Designing a nanobody against a HicB-like antitoxin

The surface covered by the starting nanobody centered on one helix of the target, where nonpolar side chains lay among charged ones, and extended over a neighboring loop and strand. The target was a HicB-like antitoxin domain-containing protein from the SAR202 cluster. All structures and binding effects described here were predicted by computation, and none was measured in a laboratory.

Target sequence: MKTYVFRVELEPDEEGWRAFYPPLESVGASTWGSTQGKALNNIQEVLSMIMEEKADANQPMPPEESVTVSEGTFVAVTL

Starting nanobody: QVQLVESGGGLVQAGGSLRLSCAASGRTESILITGWFRQAPGKERDIVAAISRSGRRTYYADSVKGRFTISRDNAKNTVYLQMNSLKPEDTAVYYCNAVTDDTVERDRGGSWGQGTQVTVSS

Here is the predicted structure of the unmutated complex.
Amino acid sequence: MKTYVFRVELEPDEEGWRAFYPPLESVGASTWGSTQGKALNNIQEVLSMIMEEKADANQPMPPEESVTVSEGTFVAVTL
Amino acid sequence: QVQLVESGGGLVQAGGSLRLSCAASGRTESILITGWFRQAPGKERDIVAAISRSGRRTYYADSVKGRFTISRDNAKNTVYLQMNSLKPEDTAVYYCNAVTDDTVERDRGGSWGQGTQVTVSS
Repeated sequence: MKTYVFRVELEPDEEGWRAFYPPLESVGASTWGSTQGKALNNIQEVLSMIMEEKADANQPMPPEESVTVSEGTFVAVTL
Repeated sequence: QVQLVESGGGLVQAGGSLRLSCAASGRTESILITGWFRQAPGKERDIVAAISRSGRRTYYADSVKGRFTISRDNAKNTVYLQMNSLKPEDTAVYYCNAVTDDTVERDRGGSWGQGTQVTVSS
């Protein structure tokens, strides 16, 4: 079991929230939710799909992150 | 490189159905996820649905769950979006795009195609 941590961004959008992962925003790693929590859950789900497919294809994986991060909004994907 | 071409849009009455197609060519083996996105005038481009290369995982935006179905046909390198129970608020230009194994460091913006217009009248 390995856990990967992604730094995501949140911003207000049309009476809700948009959550996105900047390195992949231009190809659609950007989701919406009516609350911050829903937006974060949605971006986590999309990032989970990407990471699972990379693992299934035996692609190189980013380093498993430690929990030592100081600022920002983060989501975790556990494979 | 991967090229993606959208088709299947049109004008339909509320409650109707359409099926969109996203045909892929080029280095299609590099695709990890194919997604459908939509953009209404003056709004951000939003993800609608996504499907993994294997077809085993799917994602749907809350606004379309239960009404839209994403699927793929590997023999044709094509991803479909079946849109049922269409509403006027589904009116937008629909785009497909793909996350590939090298997307993060090579994205220069502007790889999106022209899209396919979906217009739902009341």

Residues are numbered sequentially along each chain, not by an antibody scheme. Every change was made in the binder, and each variant was built on and compared with the parent sequence, meaning the best design so far.

What the S54N and Y59D variant did to predicted binding, relative to the parent sequence, was reduce it sharply. In CDR2, S54 had only grazed target E53, whereas Y59 had rested against N42, E45 and V46 on the target helix. Aspartate would give up the ring and bring negative charge near target E45. The variant had no reliable modelled pose, so this explanation was an inference.

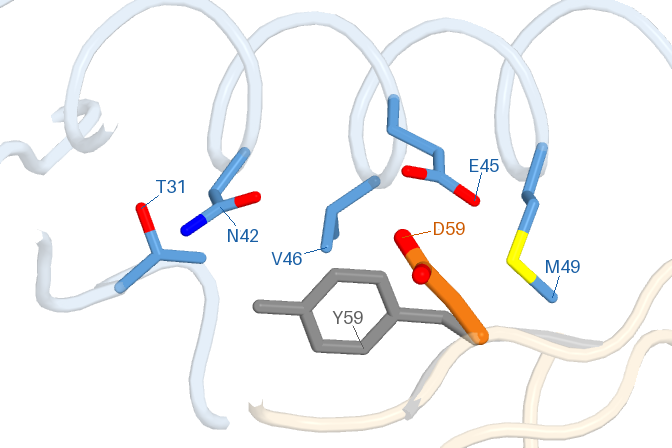
Y59D laid onto the parent's pose near target N42, E45 and V46, with the old side chain gray, the new one orange and target residues blue. Throughout, dashed lines are the polar contacts of just the one model drawn; only those that persist from model to model count as bonds in the text.

The predicted effect of Y59S with V99L was that binding got weaker. Serine was probably too short to cover the tyrosine's patch, and leucine might have crowded the spot where V99, in CDR3, met target V27 and I50. No dependable pose emerged to support either idea.

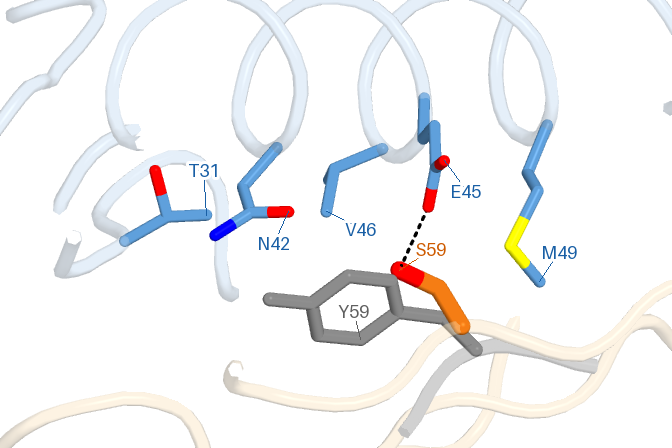
Y59S beside target N42, E45 and V46.

Predicted affinity after L32I and S52D stood below that of the parent sequence. L32, in CDR1, had lain against target E53 and K54, and S52, in CDR2, had brushed target M49 and E53. The new pose was uncertain, but aspartate could have repelled that glutamate, and isoleucine's earlier branching could have altered the fit.

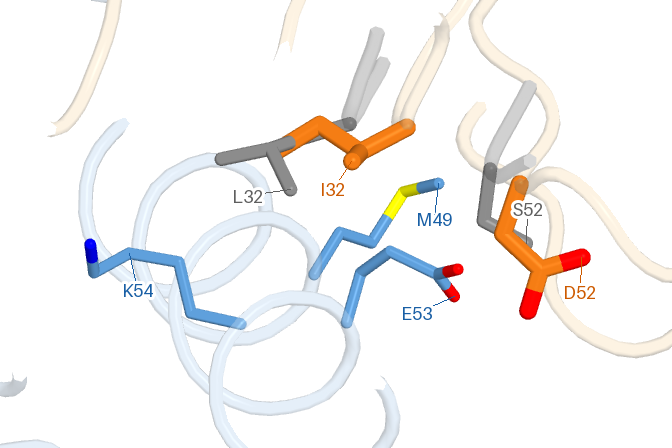
L32I and S52D with target M49, E53 and K54.

The T103D and D107G variant reduced predicted binding. In CDR3, T103 had leaned on target L24 and V27, while D107 had skimmed target S26 and V27. Glycine may have loosened the binder's loop, but without a trustworthy pose its effect could not be separated from that of the new aspartate.

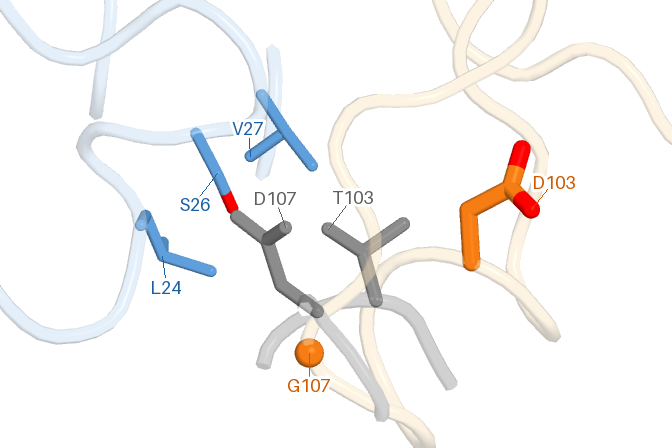
T103D and D107G with target L24, S26 and V27.

With I33S and Y59E, binding was predicted to get much weaker, and the binder could not be placed reliably. I33, in CDR1, had covered target M49 and I50, nonpolar side chains poorly matched by a small hydroxyl group. Glutamate would also replace the Y59 ring with a charge like that of nearby target E45.

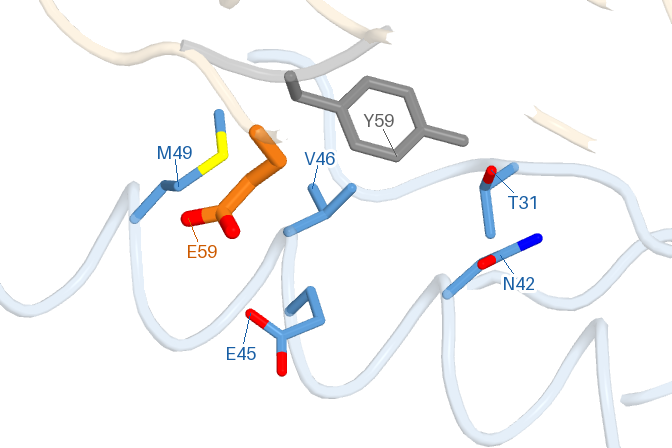
Y59E beside target N42, E45 and V46.

Expected affinity after S52P and R57Y fell below the parent's. R57, in CDR2, had lain along target M49 and formed a salt bridge with target E52, which neutral tyrosine could not reproduce. Proline might also have distorted the backbone at position 52, though the pose was too uncertain to tell.

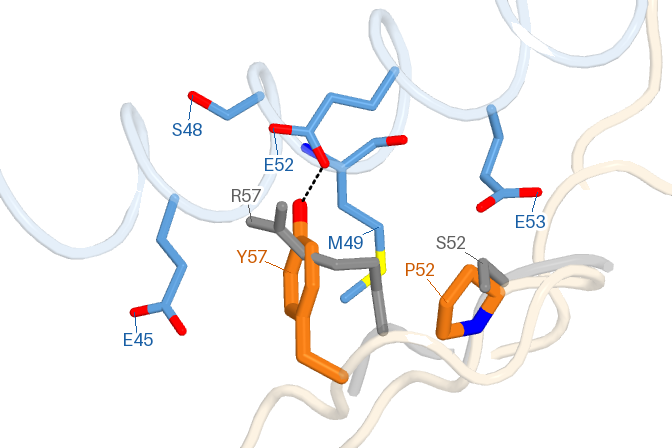
R57Y and S52P with target M49, E52 and E53.

What R57Y with Y59Q did to predicted binding was reduce it greatly. No convincing pose remained. The pair removed both the positive charge facing target E52 and the ring over target N42, E45 and V46, plausibly weakening two neighboring holds on the helix at once.

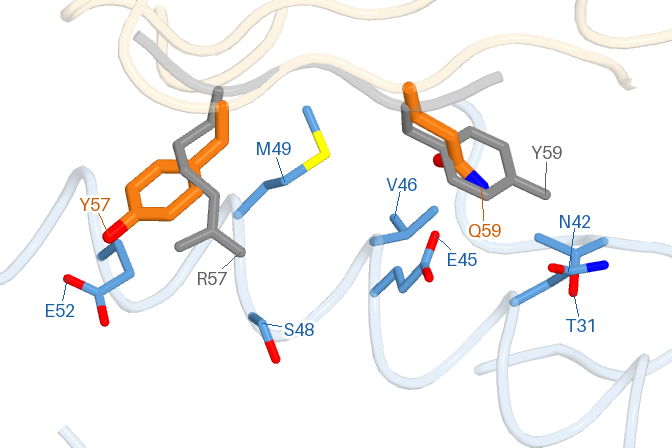
Y59Q and R57Y with target E45, V46, M49 and E52.

The computed effect of R57I and V104D was far weaker binding, with no settled pose. Isoleucine could not pair with target E52, and aspartate put a charge where V104, in CDR3, had met the nonpolar target L24. Either could have been costly.

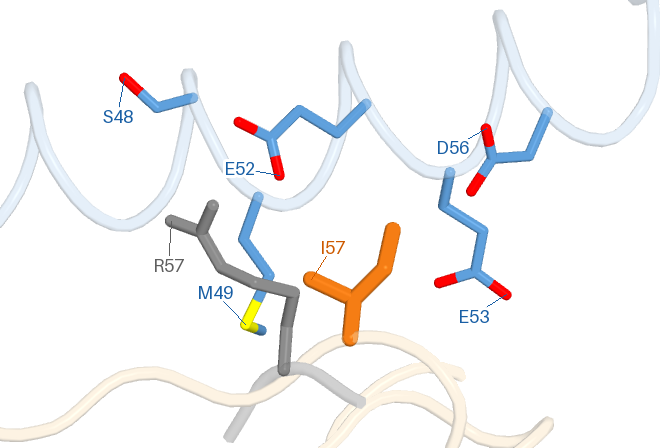
R57I near target M49 and E52.

Predicted affinity after R53E and N97L stood below the parent's. Binder R53, in CDR2, had rested on target E53, so reversing its charge probably introduced repulsion. N97, in CDR3, had only grazed target S26 and V27, and the unreliable pose left the leucine's role unknown.

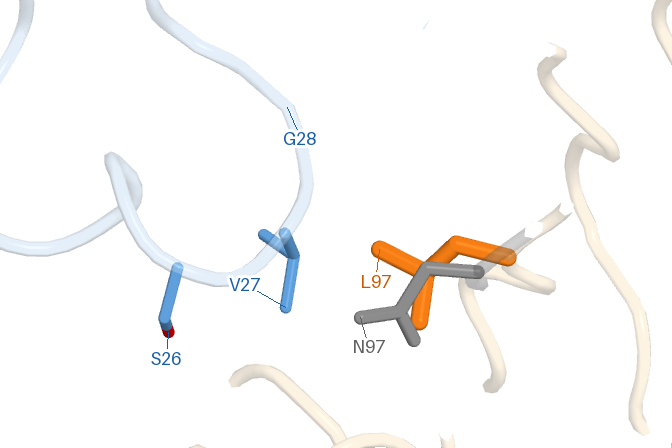
N97L near target S26, V27 and G28.

The A50V and T58P variant did essentially nothing to predicted binding. Both CDR2 positions had been marginal contacts. The larger V50 now pressed on target M49, while P58 only brushed it. Binder S52 gained contact with target E53, but R57 lost its packing on target M49, so gains and losses may have cancelled. The changes were not kept.

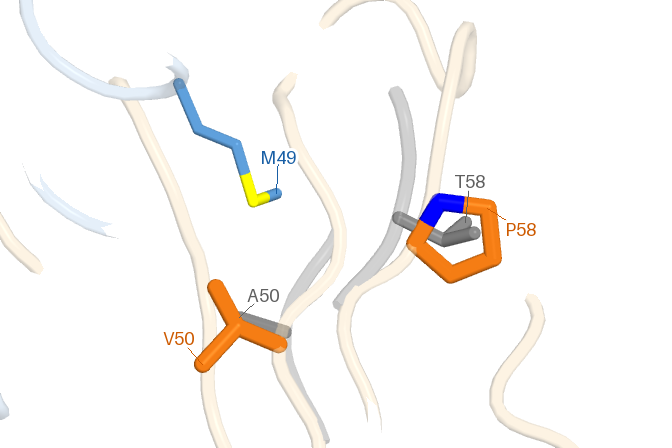
A50V and T58P beside target M49.

The predicted effect of S52D with Y59W was weaker binding, without a dependable pose. Aspartate again sat near target E53, and tryptophan, although aromatic, may have been too bulky for the tyrosine's place on the helix.

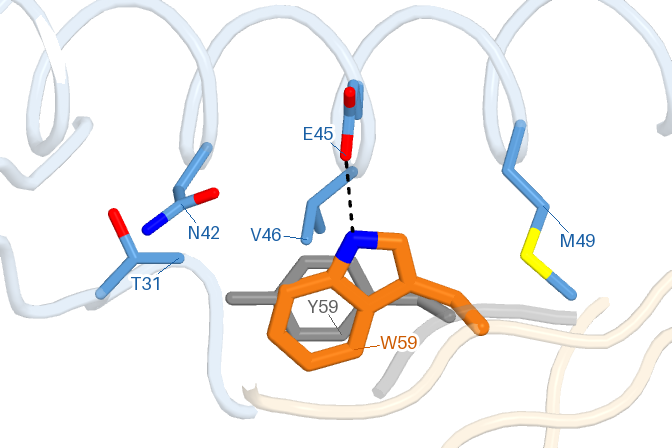
Y59W beside target N42, E45 and V46.

Modelled affinity after E29S and I33M stood above the parent's. Position 29, in CDR1, made no lasting target contact before or after. M33 kept isoleucine's contacts with target M49 and I50 and added V46, suggesting that a longer, flexible nonpolar chain fitted this patch better. Binder S52 settled against target E53 and S54 gained side-chain and backbone hydrogen bonds to it, while framework K43 lost its packing on target E14. Neither change was tested alone, and both entered the parent sequence.

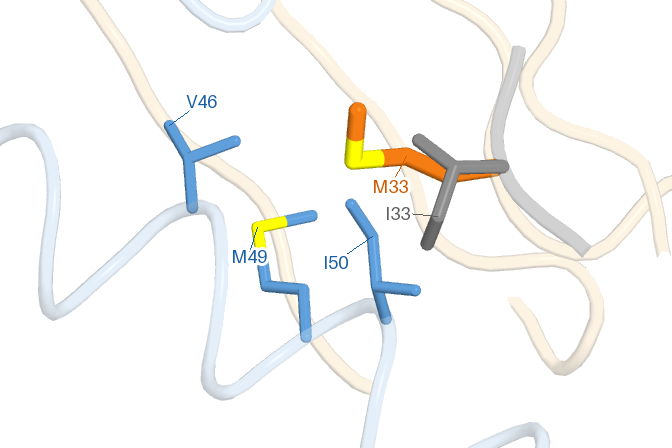
I33M with target V46, M49 and I50.

What I51L and T58S did to predicted binding was essentially nothing. These conservative CDR2 changes left position 51 just grazing target M49 and position 58 just grazing target E45 and M49, as before. The parent sequence stayed the same.

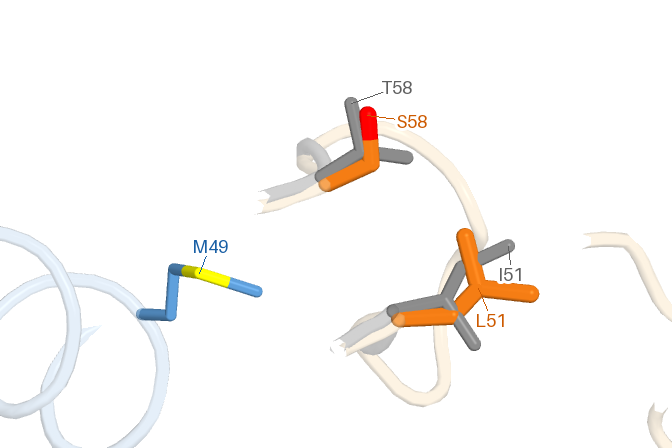
T58S and I51L beside target M49.

With R57H and G109N, binding was predicted to get weaker. Histidine still lay on target M49 and contacted E52, but a hydrogen bond replaced the salt bridge, as would be expected of a mostly neutral side chain. Position 109, in CDR3, still only skimmed target S26. New hydrogen bonds from binder S52 to target E53 and from the R108 backbone to target S26 apparently did not compensate.

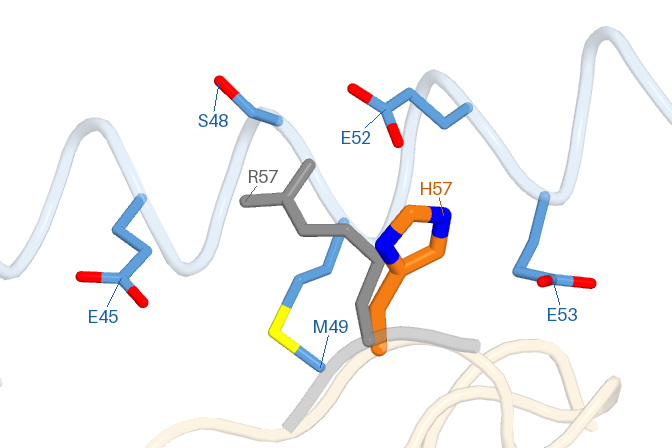
R57H with target M49 and E52.

Predicted affinity after S52T and T103D rose above the parent's. Threonine kept serine's contact with target E53 and, with its extra methyl group, also reached M49. D103 drew back from target L24 and V27, while binder E105 gained packing and a salt bridge with target K54, and R57 gained a hydrogen bond to target S48. Both changes were carried forward. T103D had earlier lost ground alongside D107G, so its effect could not be read from either pair alone.

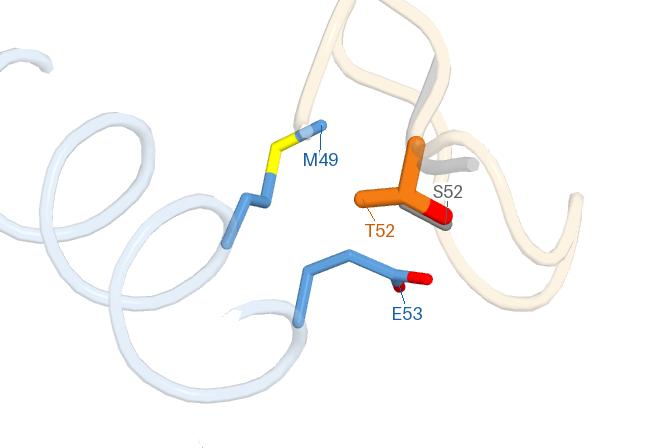
S52T with target M49 and E53.

The D101H and D107P variant improved predicted binding. In CDR3, D101 had touched and hydrogen-bonded to target Q59. Histidine kept the contact, moved the hydrogen bond to target K54 and lay against that lysine too. Proline preserved the contact D107 had by then made with target P23, and may have stiffened the binder's loop. A hydrogen bond to the target S26 backbone passed from binder W112 to N97. Both changes joined the parent sequence.

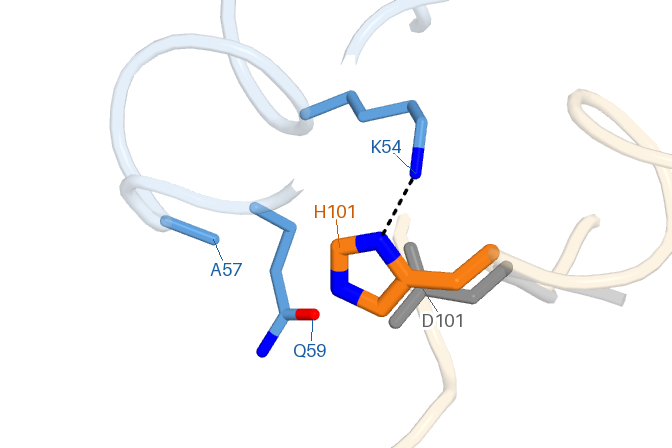
D101H with target K54, A57 and Q59.

The predicted effect of S54Q with R56I was much weaker binding, and the pose became unreliable. In CDR2, S54 had hydrogen-bonded to target E53, and R56 had formed salt bridges with target E53 and D56. Isoleucine offered these acids no charge, and glutamine may have been too long for serine's bonding geometry.

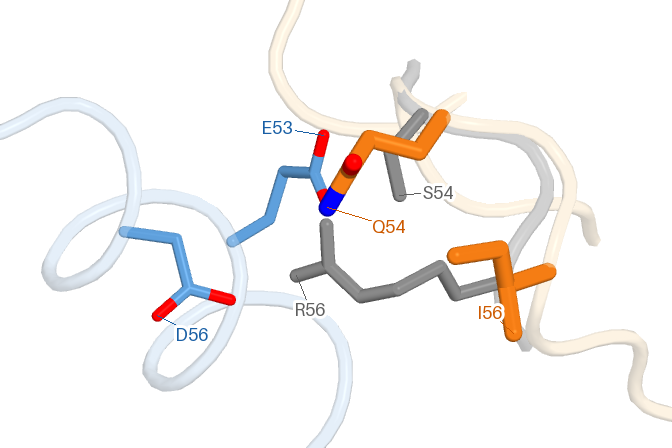
S54Q and R56I laid onto the parent's pose near target E53 and D56.

Computed affinity after L32F and R57G stood far below the parent's, with no credible pose. Glycine removed the arginine's hydrogen bond to target S48, its packing on M49 and E52, and its salt bridge. Phenylalanine may also have crowded target E53 and K54, where leucine had fitted.

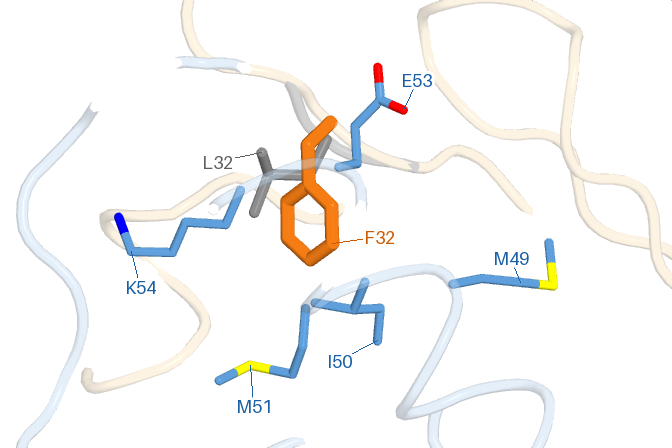
L32F laid onto the parent's pose near target I50, E53 and K54.

What R57H with G110R did to predicted binding was reduce it. Histidine retained only the contact with target M49, losing those with S48 and E52. In CDR3, R110 lay against target V27 but lacked glycine's backbone hydrogen bond to target S26, although binder W112 regained its bond to that residue's backbone. The missing salt bridge was again a plausible cause.

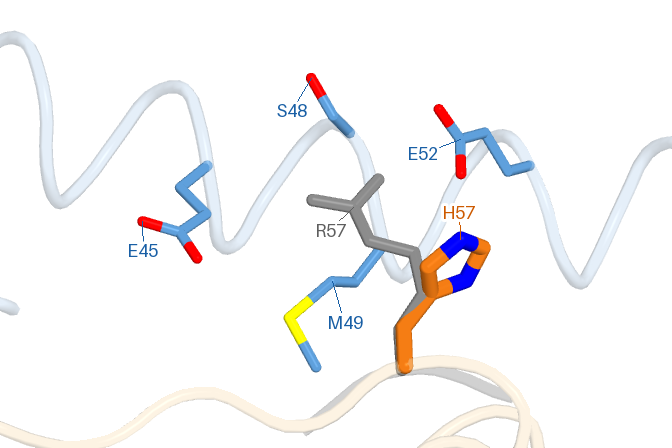
R57H with target S48, M49 and E52.

The best design overall carried E29S, I33M, S52T, D101H, T103D and D107P. It was predicted to bind far better than the starting nanobody, and its interface was modelled with confidence.

Final nanobody: QVQLVESGGGLVQAGGSLRLSCAASGRTSSILMTGWFRQAPGKERDIVAAITRSGRRTYYADSVKGRFTISRDNAKNTVYLQMNSLKPEDTAVYYCNAVTHDDVERPRGGSWGQGTQVTVSS

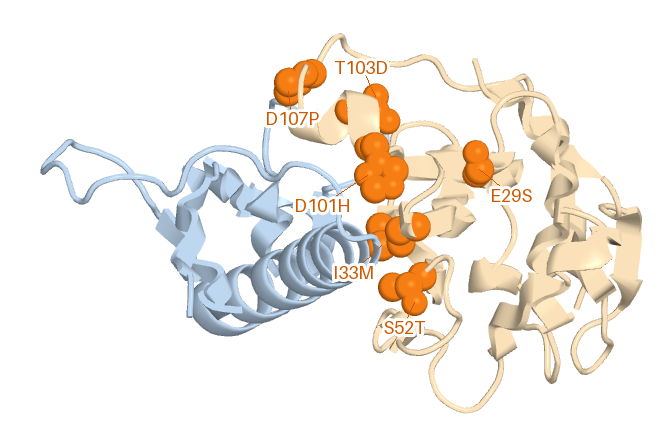
The whole final complex, with the target pale blue, the binder pale orange and side chains that differ from the start as orange spheres.

Because changes came in pairs, the preferences at single positions remained inferences. On the nonpolar part of the target helix, V46, M49 and I50, the predictions favored methionine at binder position 33, tyrosine at 59 and valine at 99, with threonine at 52 spanning target M49 and E53. For the acidic edge formed by target E52, E53 and D56, they favored arginines at binder positions 53, 56 and 57 and a small hydrogen-bonding serine at 54. Around target K54, they favored binder L32, H101 and the negatively charged E105, while P107 and hydrogen bonds from N97 and G110 held the target loop at P23 and S26.

The predictions argued against placing acids at binder positions 52, 53 or 59, close to the target's glutamates, and against shrinking the nonpolar side chain at 33. Above all, they favored keeping binder R57 and Y59, since every variant that replaced either was predicted to bind more weakly.